Fitting a nanobody to a DUF2187 protein from Oenococcus

This site mixes two kinds of chemistry. Its strands carry leucine, isoleucine and valine side chains that could be buried against a partner, but among them lie acidic residues, which are costly to strip of water unless something supplies hydrogen bonds in return.

The target is a DUF2187 domain-containing protein from Oenococcus, possibly just one domain of it: MPLKPNELAEQNSRFRVGDVLLAEPYGGLQHPITGQVERIYEHSLLIEITDNQKDDQITVTEMNHRAVVPMDSVEIIKRGPKPKKTETDDDA

The starting binder is a nanobody of 116 residues: EVQLQASGGGLVQAGGSLRLSCAASRSIRLFEAMGWYRQAPGKQRELVASITSDGSTNYPDSVKGRFAISRDNAENTVYLQMNSLKPEDTAVYYCNTRVVNRYSFWGQGTQVTVSS

Here is the predicted structure of the unmutated complex.
């Protein structure tokens, strides 16, 4: 069964869900933000905003703490948690 | 994860100079602020110098005119030039970044000891 475009992008991405990114300001934001990756698209990422400057707080609330940011406008500042640790019985 | 490596500490006589370096494992271009803090035994950690992304600097009166912070975005490194050192400057010096507002990362400390 062929992957949908976003599923293929997630499979091949250097990002993973849970990564914390520092992103350039965009839209109505005046300052950079940090956000945690929720979904990975071909050229962009859906993030939940985890940190913002105070003068952006109203804008962040209006965005429901979510943003779609271009992949070329971000830095990974913290890798998401690793997948479940290996236990001998999990074979994961 | 962002890692900060502080170095350049040591033993120096009063009146001397040292330059501290703080190398980051990630680009610092978008970091809101980078700074140096120090902690002497039995004292709380205190800000010594900060530099924002636009290059603005801030110093407490105790070091103003003697210390200078600078940043090199190409090398992902922040420096603290410390001149006219006094025994009161003896402390462990830590570099720190404030990435946006709440996210911050700390380096390991580097000892500065100023003898009279």
């Amino acid at each position: 069964m062929p992957l949908k475009p976003n599923e293929l992008a997630e499979q091949n991405s250097r990002f993973r869900v849970g990564d914390v990114l520092l992103a350039e300001p965009y839209g109505g934001l005046q300052h950079p933000i940090t956000g945690q990756v929720e979904r990975i698209y071909e050229h962009s990422l859906l993030i939940e905003i985890t940190d913002n400057q105070k003068d952006d707080q109203i804008t962040v609330t209006e965005m429901n703490h979510r943003a779609v940011v271009p992949m070329d406008s971000v830095e990974i500042i913290k890798r998401g948690p690793k997948p479940k640790k290996t236990e001998t019985d999990d074979d994961a | 994860e962002v890692q900060l490596q502080a170095s350049g500490g040591g033993l120096v006589q009063a009146g001397g100079s040292l330059r501290l370096s703080c190398a980051a494992s990630r680009s610092i271009r978008l970091f809101e602020a980078m700074g140096w803090y120090r902690q002497a035994p039995g004292k709380q950690r205190e800000l010594v110098a900060s530099i924002t992304s636009d290059g603005s600097t801030n110093y407490p009166d105790s070091v103003k005119g003697r210390f200078a912070i600078s940043r090199d975005n190409a090398e992902n490194t922040v420096y603290l030039q410390m001149n006219s050192l006094k025994p009161e400057d003896t402390a462990v010096y830590y570099c720190n970044t404030r990435v946006v507002n709440r996210y911050s990362f700390w380096g390991q400390g580097t000892q500065v000891t100023v003898s009279s």

All structures and effects on binding here come from computation rather than experiment. Numbering is sequential along each chain and follows no antibody scheme.

At the start, the binder's CDR3 lies across target V20, L22, I33, T34, D51 to Q53 and I77. In CDR1, L30 and F31 meet target L22, R29 forms a salt bridge with target E24, and R26 hydrogen bonds to the backbone of target I76. Framework V2 pairs its backbone with that of target I77. Each round modifies the best design so far and is compared with it.

Round 1. The substitutions are E to K at position 32 in CDR1 and Y to A at position 103 in CDR3. E32 only grazes target Q53, while Y103 rests on target V20 and T34 and bonds through its backbone to D51. Predicted affinity decreases sharply, and the starting design stays. The variant cannot be placed reliably on the target. Removing the ring plausibly costs packing, though the charge reversal may contribute.

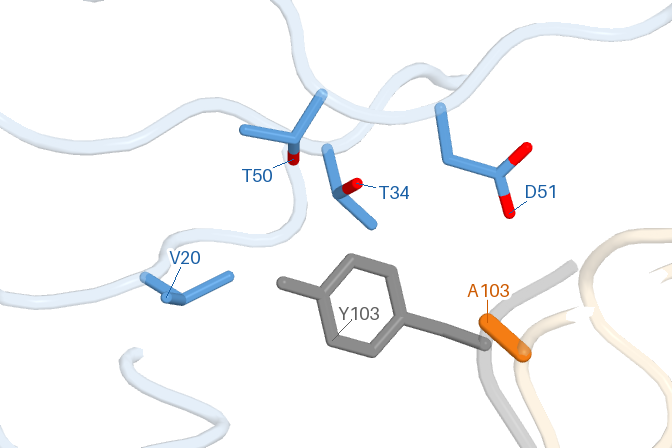
Y to A at position 103 is overlaid on the earlier pose, with the old side chain gray, the new one orange and target V20, T34, T50 and D51 blue. Only one of the repeated predictions is pictured each time, with dashes for its possible hydrogen bonds; some don't hold up in repeat predictions, and the text doesn't count them.

Round 2. This round combines F to Y at position 31, E to Y at position 32 and V to W at position 100. F31 contacts target L22, E32 brushes target Q53, and V100 in CDR3 sits against target I33, T34 and D51 to Q53. The variant scores below the starting design and is dropped. Its pose is uncertain, so crowding by the larger rings is only a guess.

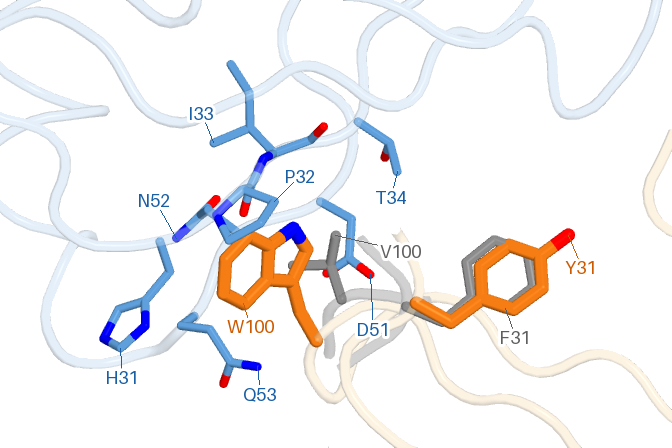
V to W at position 100 and F to Y at position 31 are overlaid on the earlier pose, near target P32 to T34 and D51 to Q53.

Round 3. The only substitution is S to L at position 27, a CDR1 serine in marginal contact with target E75. Predicted affinity decreases, so the starting design remains. There is no dependable pose, and hence no contacts to explain the loss.

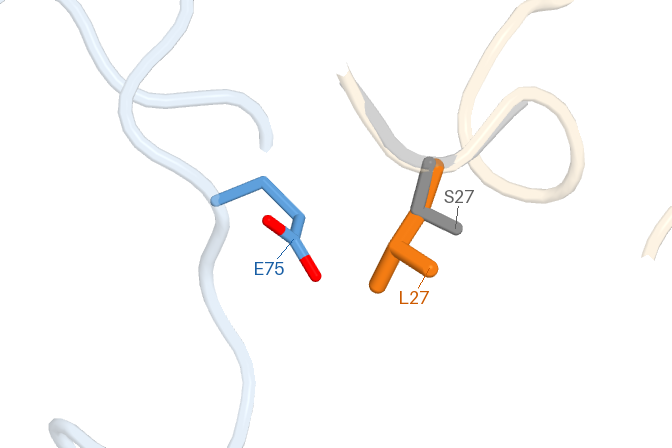
S to L at position 27 is overlaid on the earlier pose beside target E75.

Round 4. Next is Y to H at position 103, replacing the ring that covers target V20 and T34. This scores below the starting design and is set aside. The binding geometry is unresolved, but the smaller, more polar histidine is probably a poorer cover for that largely nonpolar patch.

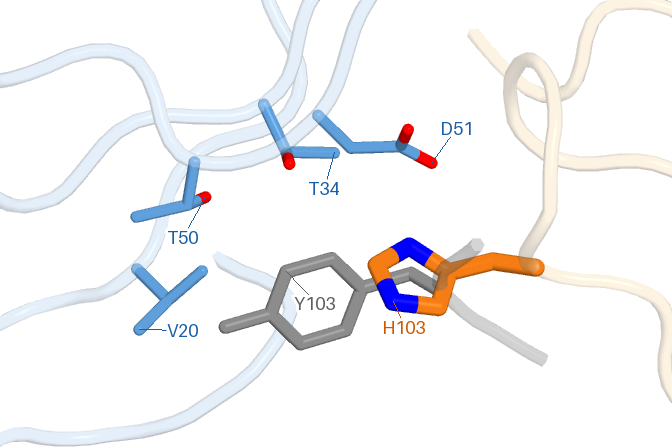
Y to H at position 103 is shown with target V20, T34, T50 and D51.

Round 5. CDR1 receives S to L at position 27, F to Y at position 31 and E to S at position 32. F31 leans on target L22, while S27 and E32 skim target E75 and Q53, respectively. Predicted affinity increases, and all three are carried forward. Y31 keeps the L22 contact and adds a hydrogen bond to target E75, whereas L27 and S32 hardly reach the target. Binder R26 trades its bond to target I76 for contact with E75, and binder E1 and R102 gain bonds to the backbones of target I76 and T50, respectively. The tyrosine hydroxyl is a plausible contributor, but no variant isolates it. Since L27 alone scores lower, context evidently matters.

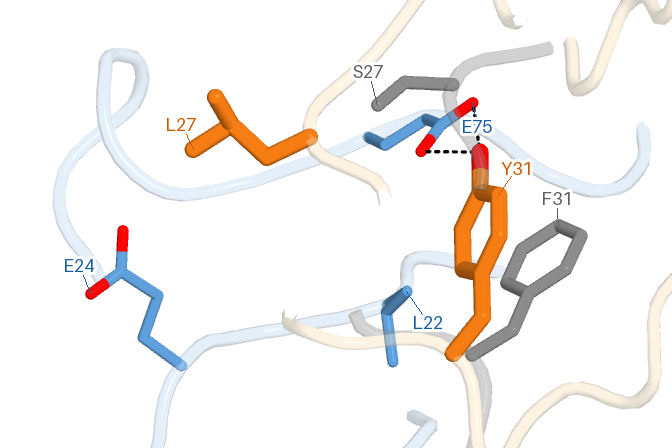
F to Y at position 31 and S to L at position 27 appear with target L22, E24 and E75.

Round 6. The substitutions are Y to F at position 31, R to T at position 102 and Y to F at position 103. Y31 bonds to target E75, R102 engages target T50 and D51, and Y103 now covers target V20, T34 and I77. The result scores below the best design so far and is not kept. F31 retains target L22 but cannot bond to E75, T102 exchanges the T50 bond for another to D51, and F103 leaves target T34 for K78. The missing hydroxyls may matter, though their effect cannot be separated from losing the arginine.

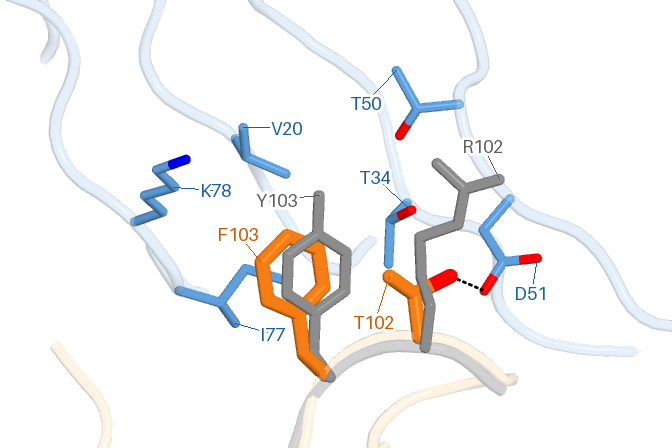
Y to F at position 103 and R to T at position 102 appear with target V20, T34, T50, D51, I77 and K78.

Round 7. Here Y to F at position 31 and R to T at position 102 accompany Y to L at position 103. The old residues engage target L22 and E75, T50 and D51, and the patch around V20, respectively. Predicted affinity decreases, leaving the round 5 design in place. No trustworthy pose emerges, but leucine evidently does not rescue the other two substitutions.

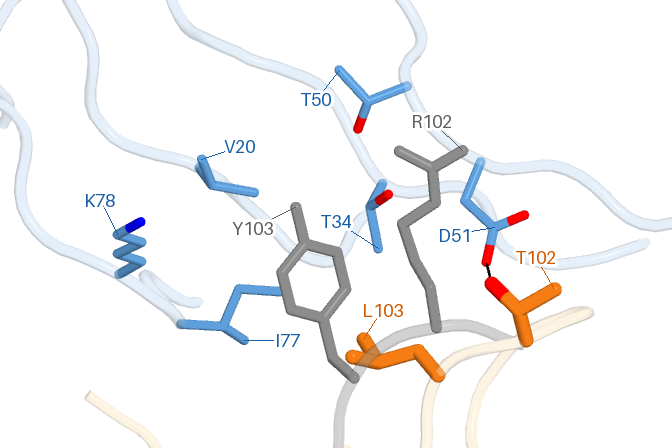
Y to L at position 103 and R to T at position 102 appear with target V20, T34, T50, D51, I77 and K78.

Round 8. V to T at position 100 puts a hydroxyl in place of a methyl group, on a residue touching target I33, T34, D51 and N52. Predicted affinity is essentially unchanged, and valine stays. T100 hydrogen bonds to D51 but lets go of I33 and N52, while several CDR1 contacts rearrange. The polar gain may roughly offset the lost packing.

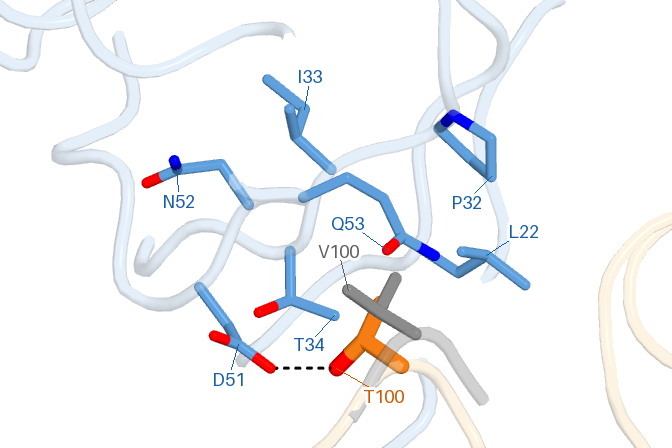
V to T at position 100 is shown among target L22, P32 to T34 and D51 to Q53.

Round 9. This round pairs R to E at position 26 with Y to T at position 31. R26 bonds to the backbone of target V74 and lies along E75, and Y31 contacts target L22 and E75. The pair scores far below the best design so far and is dropped. With no reliable pose, repulsion between glutamates and loss of the ring both remain reasonable explanations.

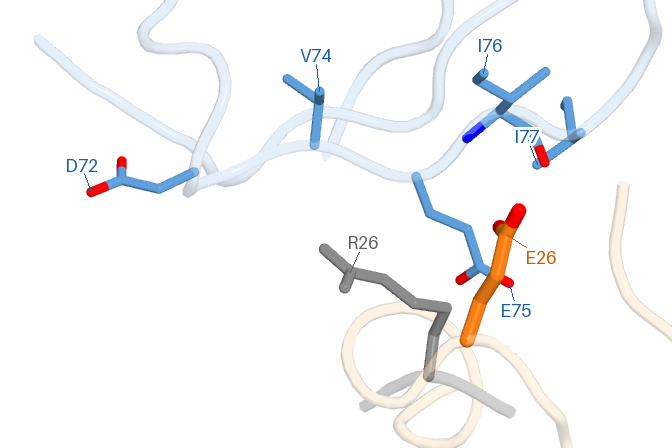
R to E at position 26 is overlaid on the earlier pose, near target D72 and V74 to I77.

Round 10. V to L at position 100 lengthens the side chain facing target I33, T34, D51 and N52. Predicted affinity increases greatly, making this the best design so far. L100 reaches target P32 and releases N52 while keeping the rest. In CDR1, R26 takes over the salt bridge to target E24 from R29 and bonds through its backbone to target E75, and L27 replaces L30 against target L22. Leucine probably fills the nonpolar space beside P32 and I33 better than valine or threonine, and the resettled CDR1 may add to the gain.

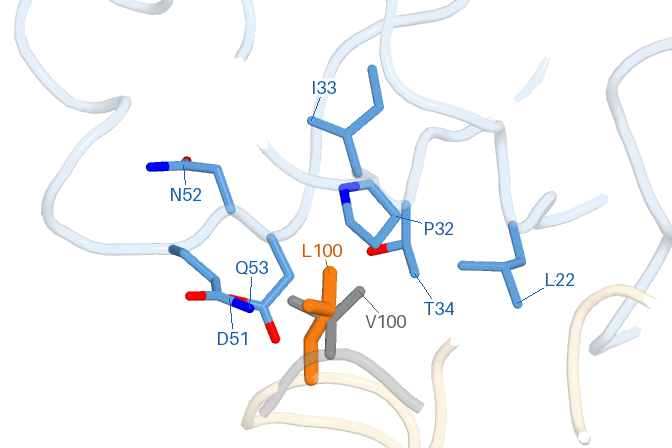
V to L at position 100 is shown among target L22, P32 to T34 and D51 to Q53.

Round 11. The substitutions are L to V at position 100 and Y to L at position 103. L100 contacts target P32 to T34 and D51, while Y103 covers target V20, T34 and I77 and now hydrogen bonds to T50. A large decrease in predicted affinity rules the pair out. The pose shifts, V100 loses P32 and returns to target N52 and Q53, and L103 keeps only I77. Both smaller side chains probably share the cost.

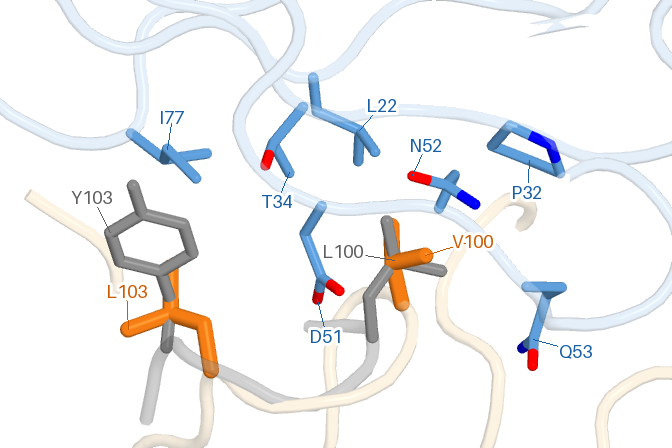
L to V at position 100 and Y to L at position 103 appear with target L22, P32, T34, D51 to Q53 and I77.

Round 12. Y to K at position 103 alone replaces the residue touching target V20, T34, T50 and I77. It scores far below the best design so far, so tyrosine stays. The complex is too uncertain to read, but a flexible, charged chain is likely a poor replacement for a broad ring over valine and isoleucine.

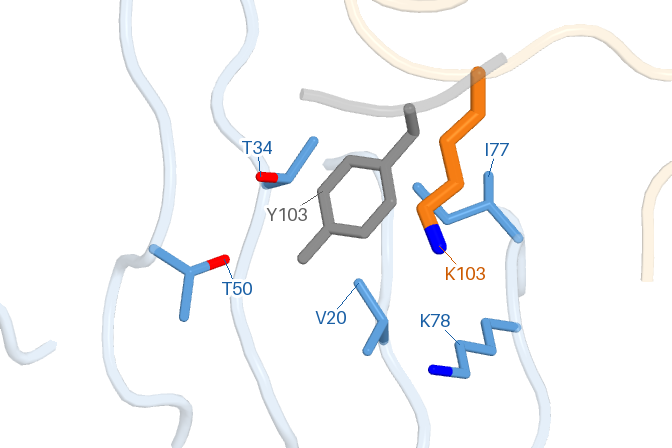
Y to K at position 103 is shown with target V20, T34, T50, I77 and K78.

Round 13. This variant carries R to H at position 26, L to H at position 100 and R to N at position 102. R26 pairs with target E24, L100 sits by target P32 and I33, and R102 holds target T50 and D51. Predicted affinity decreases steeply, and none is kept. No clear pose is found. Losing the salt bridge and making position 100 polar could each be costly.

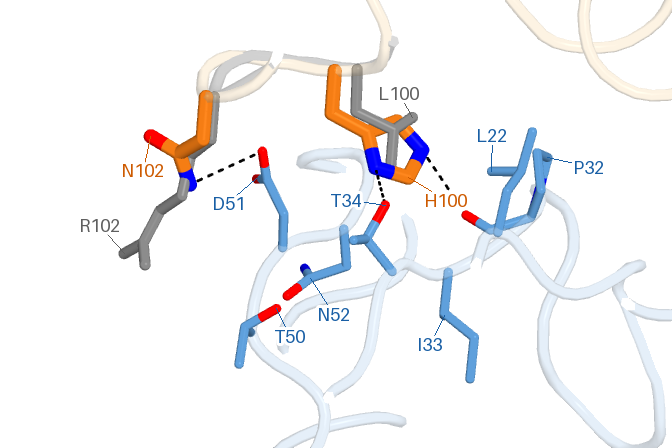
L to H at position 100 and R to N at position 102 appear with target L22, P32 to T34 and T50 to N52.

Round 14. The substitutions are S to I at position 32, Y to L at position 103 and F to L at position 105. S32 grazes target L22, Y103 spans target V20, T34, T50 and I77, and F105 also rests on I77. The combination scores far below the round 10 design and is discarded. I32 finds no lasting partner, and both leucines touch only I77. Binder R26 loses its salt bridge and approaches the like-charged target R14. Reduced coverage and poorer charge pairing are plausible causes.

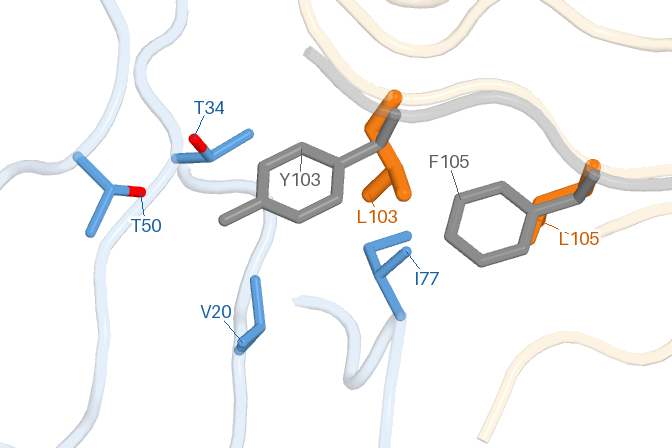
Y to L at position 103 and F to L at position 105 appear with target V20, T34, T50 and I77.

Round 15. CDR1 takes R to L at position 29 and A to T at position 33, where neither old residue now touches the target consistently. The variant scores above the best design so far, and both substitutions are carried forward. The new residues make no regular contact either, so the interface does not explain the gain. An indirect effect on loop shape is possible.

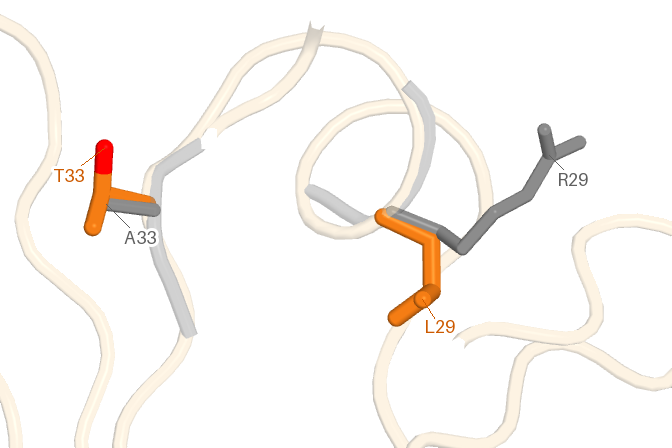
R to L at position 29 and A to T at position 33 are shown, with no target residue near enough to draw.

Round 16. L to Y at position 27 comes with Y to N at position 103. L27 by now nestles among target L22, E24, V74 and E75, and Y103 still spans target V20, T34, T50 and I77. Predicted affinity decreases greatly, and neither is retained. Y27 bonds to target E24 and the D72 backbone but leaves L22, while N103 touches only I77. The new hydrogen bonds apparently cannot repay the lost contacts.

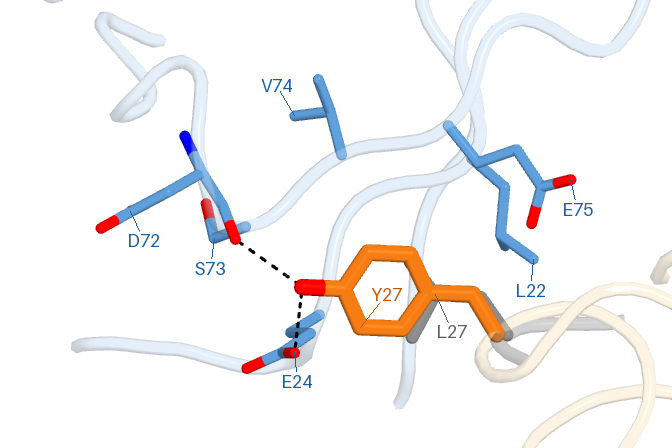
L to Y at position 27 is shown with target L22, E24 and D72 to E75.

Round 17. L to S at position 27 restores the original residue, removing a leucine that contacts target L22, E24, V74 and E75. The reversion scores far below the best design so far, so leucine stays. S27 touches only E75, without the former backbone bond, and binder R26 loses its bonds to E24 and E75. Set against round 3, this suggests that leucine helps only once the surrounding substitutions let it settle into this patch, where it may also steady R26.

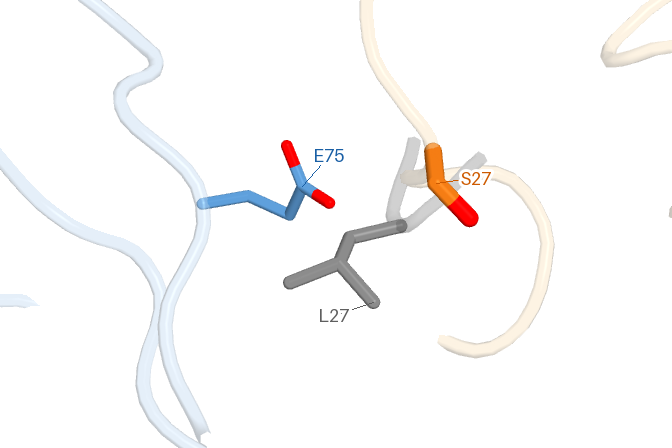
L to S at position 27 is shown beside target E75, with the old binder overlaid on the new pose.

Round 18. CDR3 receives L to P at position 100, N to K at position 101 and Y to P at position 103. L100 lies against target P32 to T34, N101 bonds to target D51 through backbone and side chain, and Y103 covers the patch around target V20. Predicted affinity decreases sharply, and the variant is dropped. It has no credible pose. Proline restricts the backbone and lacks an amide hydrogen, so loop distortion may compound the loss of side chains.

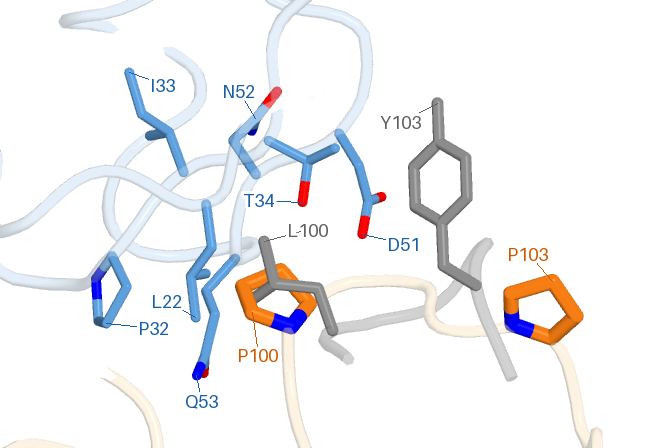
L to P at position 100 and Y to P at position 103 appear with target L22, P32 to T34 and D51 to Q53.

The best design overall comes from round 15: EVQLQASGGGLVQAGGSLRLSCAASRLILLYSTMGWYRQAPGKQRELVASITSDGSTNYPDSVKGRFAISRDNAENTVYLQMNSLKPEDTAVYYCNTRVLNRYSFWGQGTQVTVSS

It differs from the start by L27, L29, Y31, S32, T33 and L100. Its predicted affinity is far higher, and its interface is modelled with confidence.

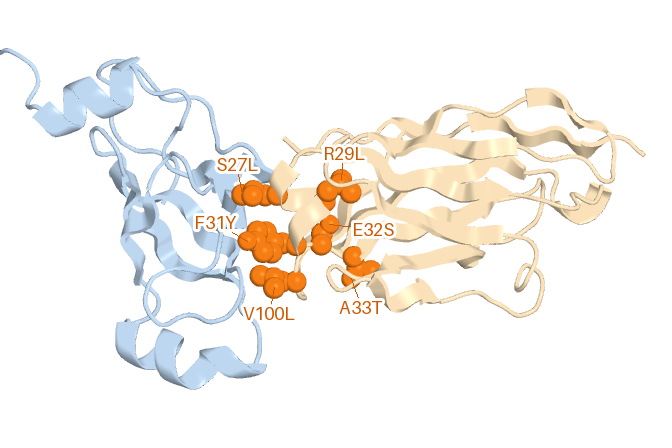
The final complex is shown with the target pale blue, the binder pale orange and the side chains that differ from the start as orange spheres.

For this target, the predictions favor nonpolar packing bordered by partners for the acidic residues. In CDR3, they prefer leucine at position 100, reaching target P32 and I33, and tyrosine at position 103, covering target V20, T34 and I77 while bonding to T50. Binder N101 and R102 hold target D51, V99 meets target L22, and F105 and V2 meet target I77, although none of these is tested alone.

In CDR1, the predictions favor leucine at position 27, provided it can settle against target L22 and V74. Arginine at position 26 and tyrosine at position 31 supply a salt bridge and a hydrogen bond to target E24, with support only from combined substitutions. Binder L29 and T33 help as a pair for reasons the contacts leave open.

The predictions argue most consistently against replacing binder Y103, since every variant that does so scores lower. They also disfavor shrinking the leucines at positions 27 and 100 once these are seated. More tentatively, they warn against an acid at position 26, tryptophan or histidine at position 100, and prolines in the contacting stretch of CDR3.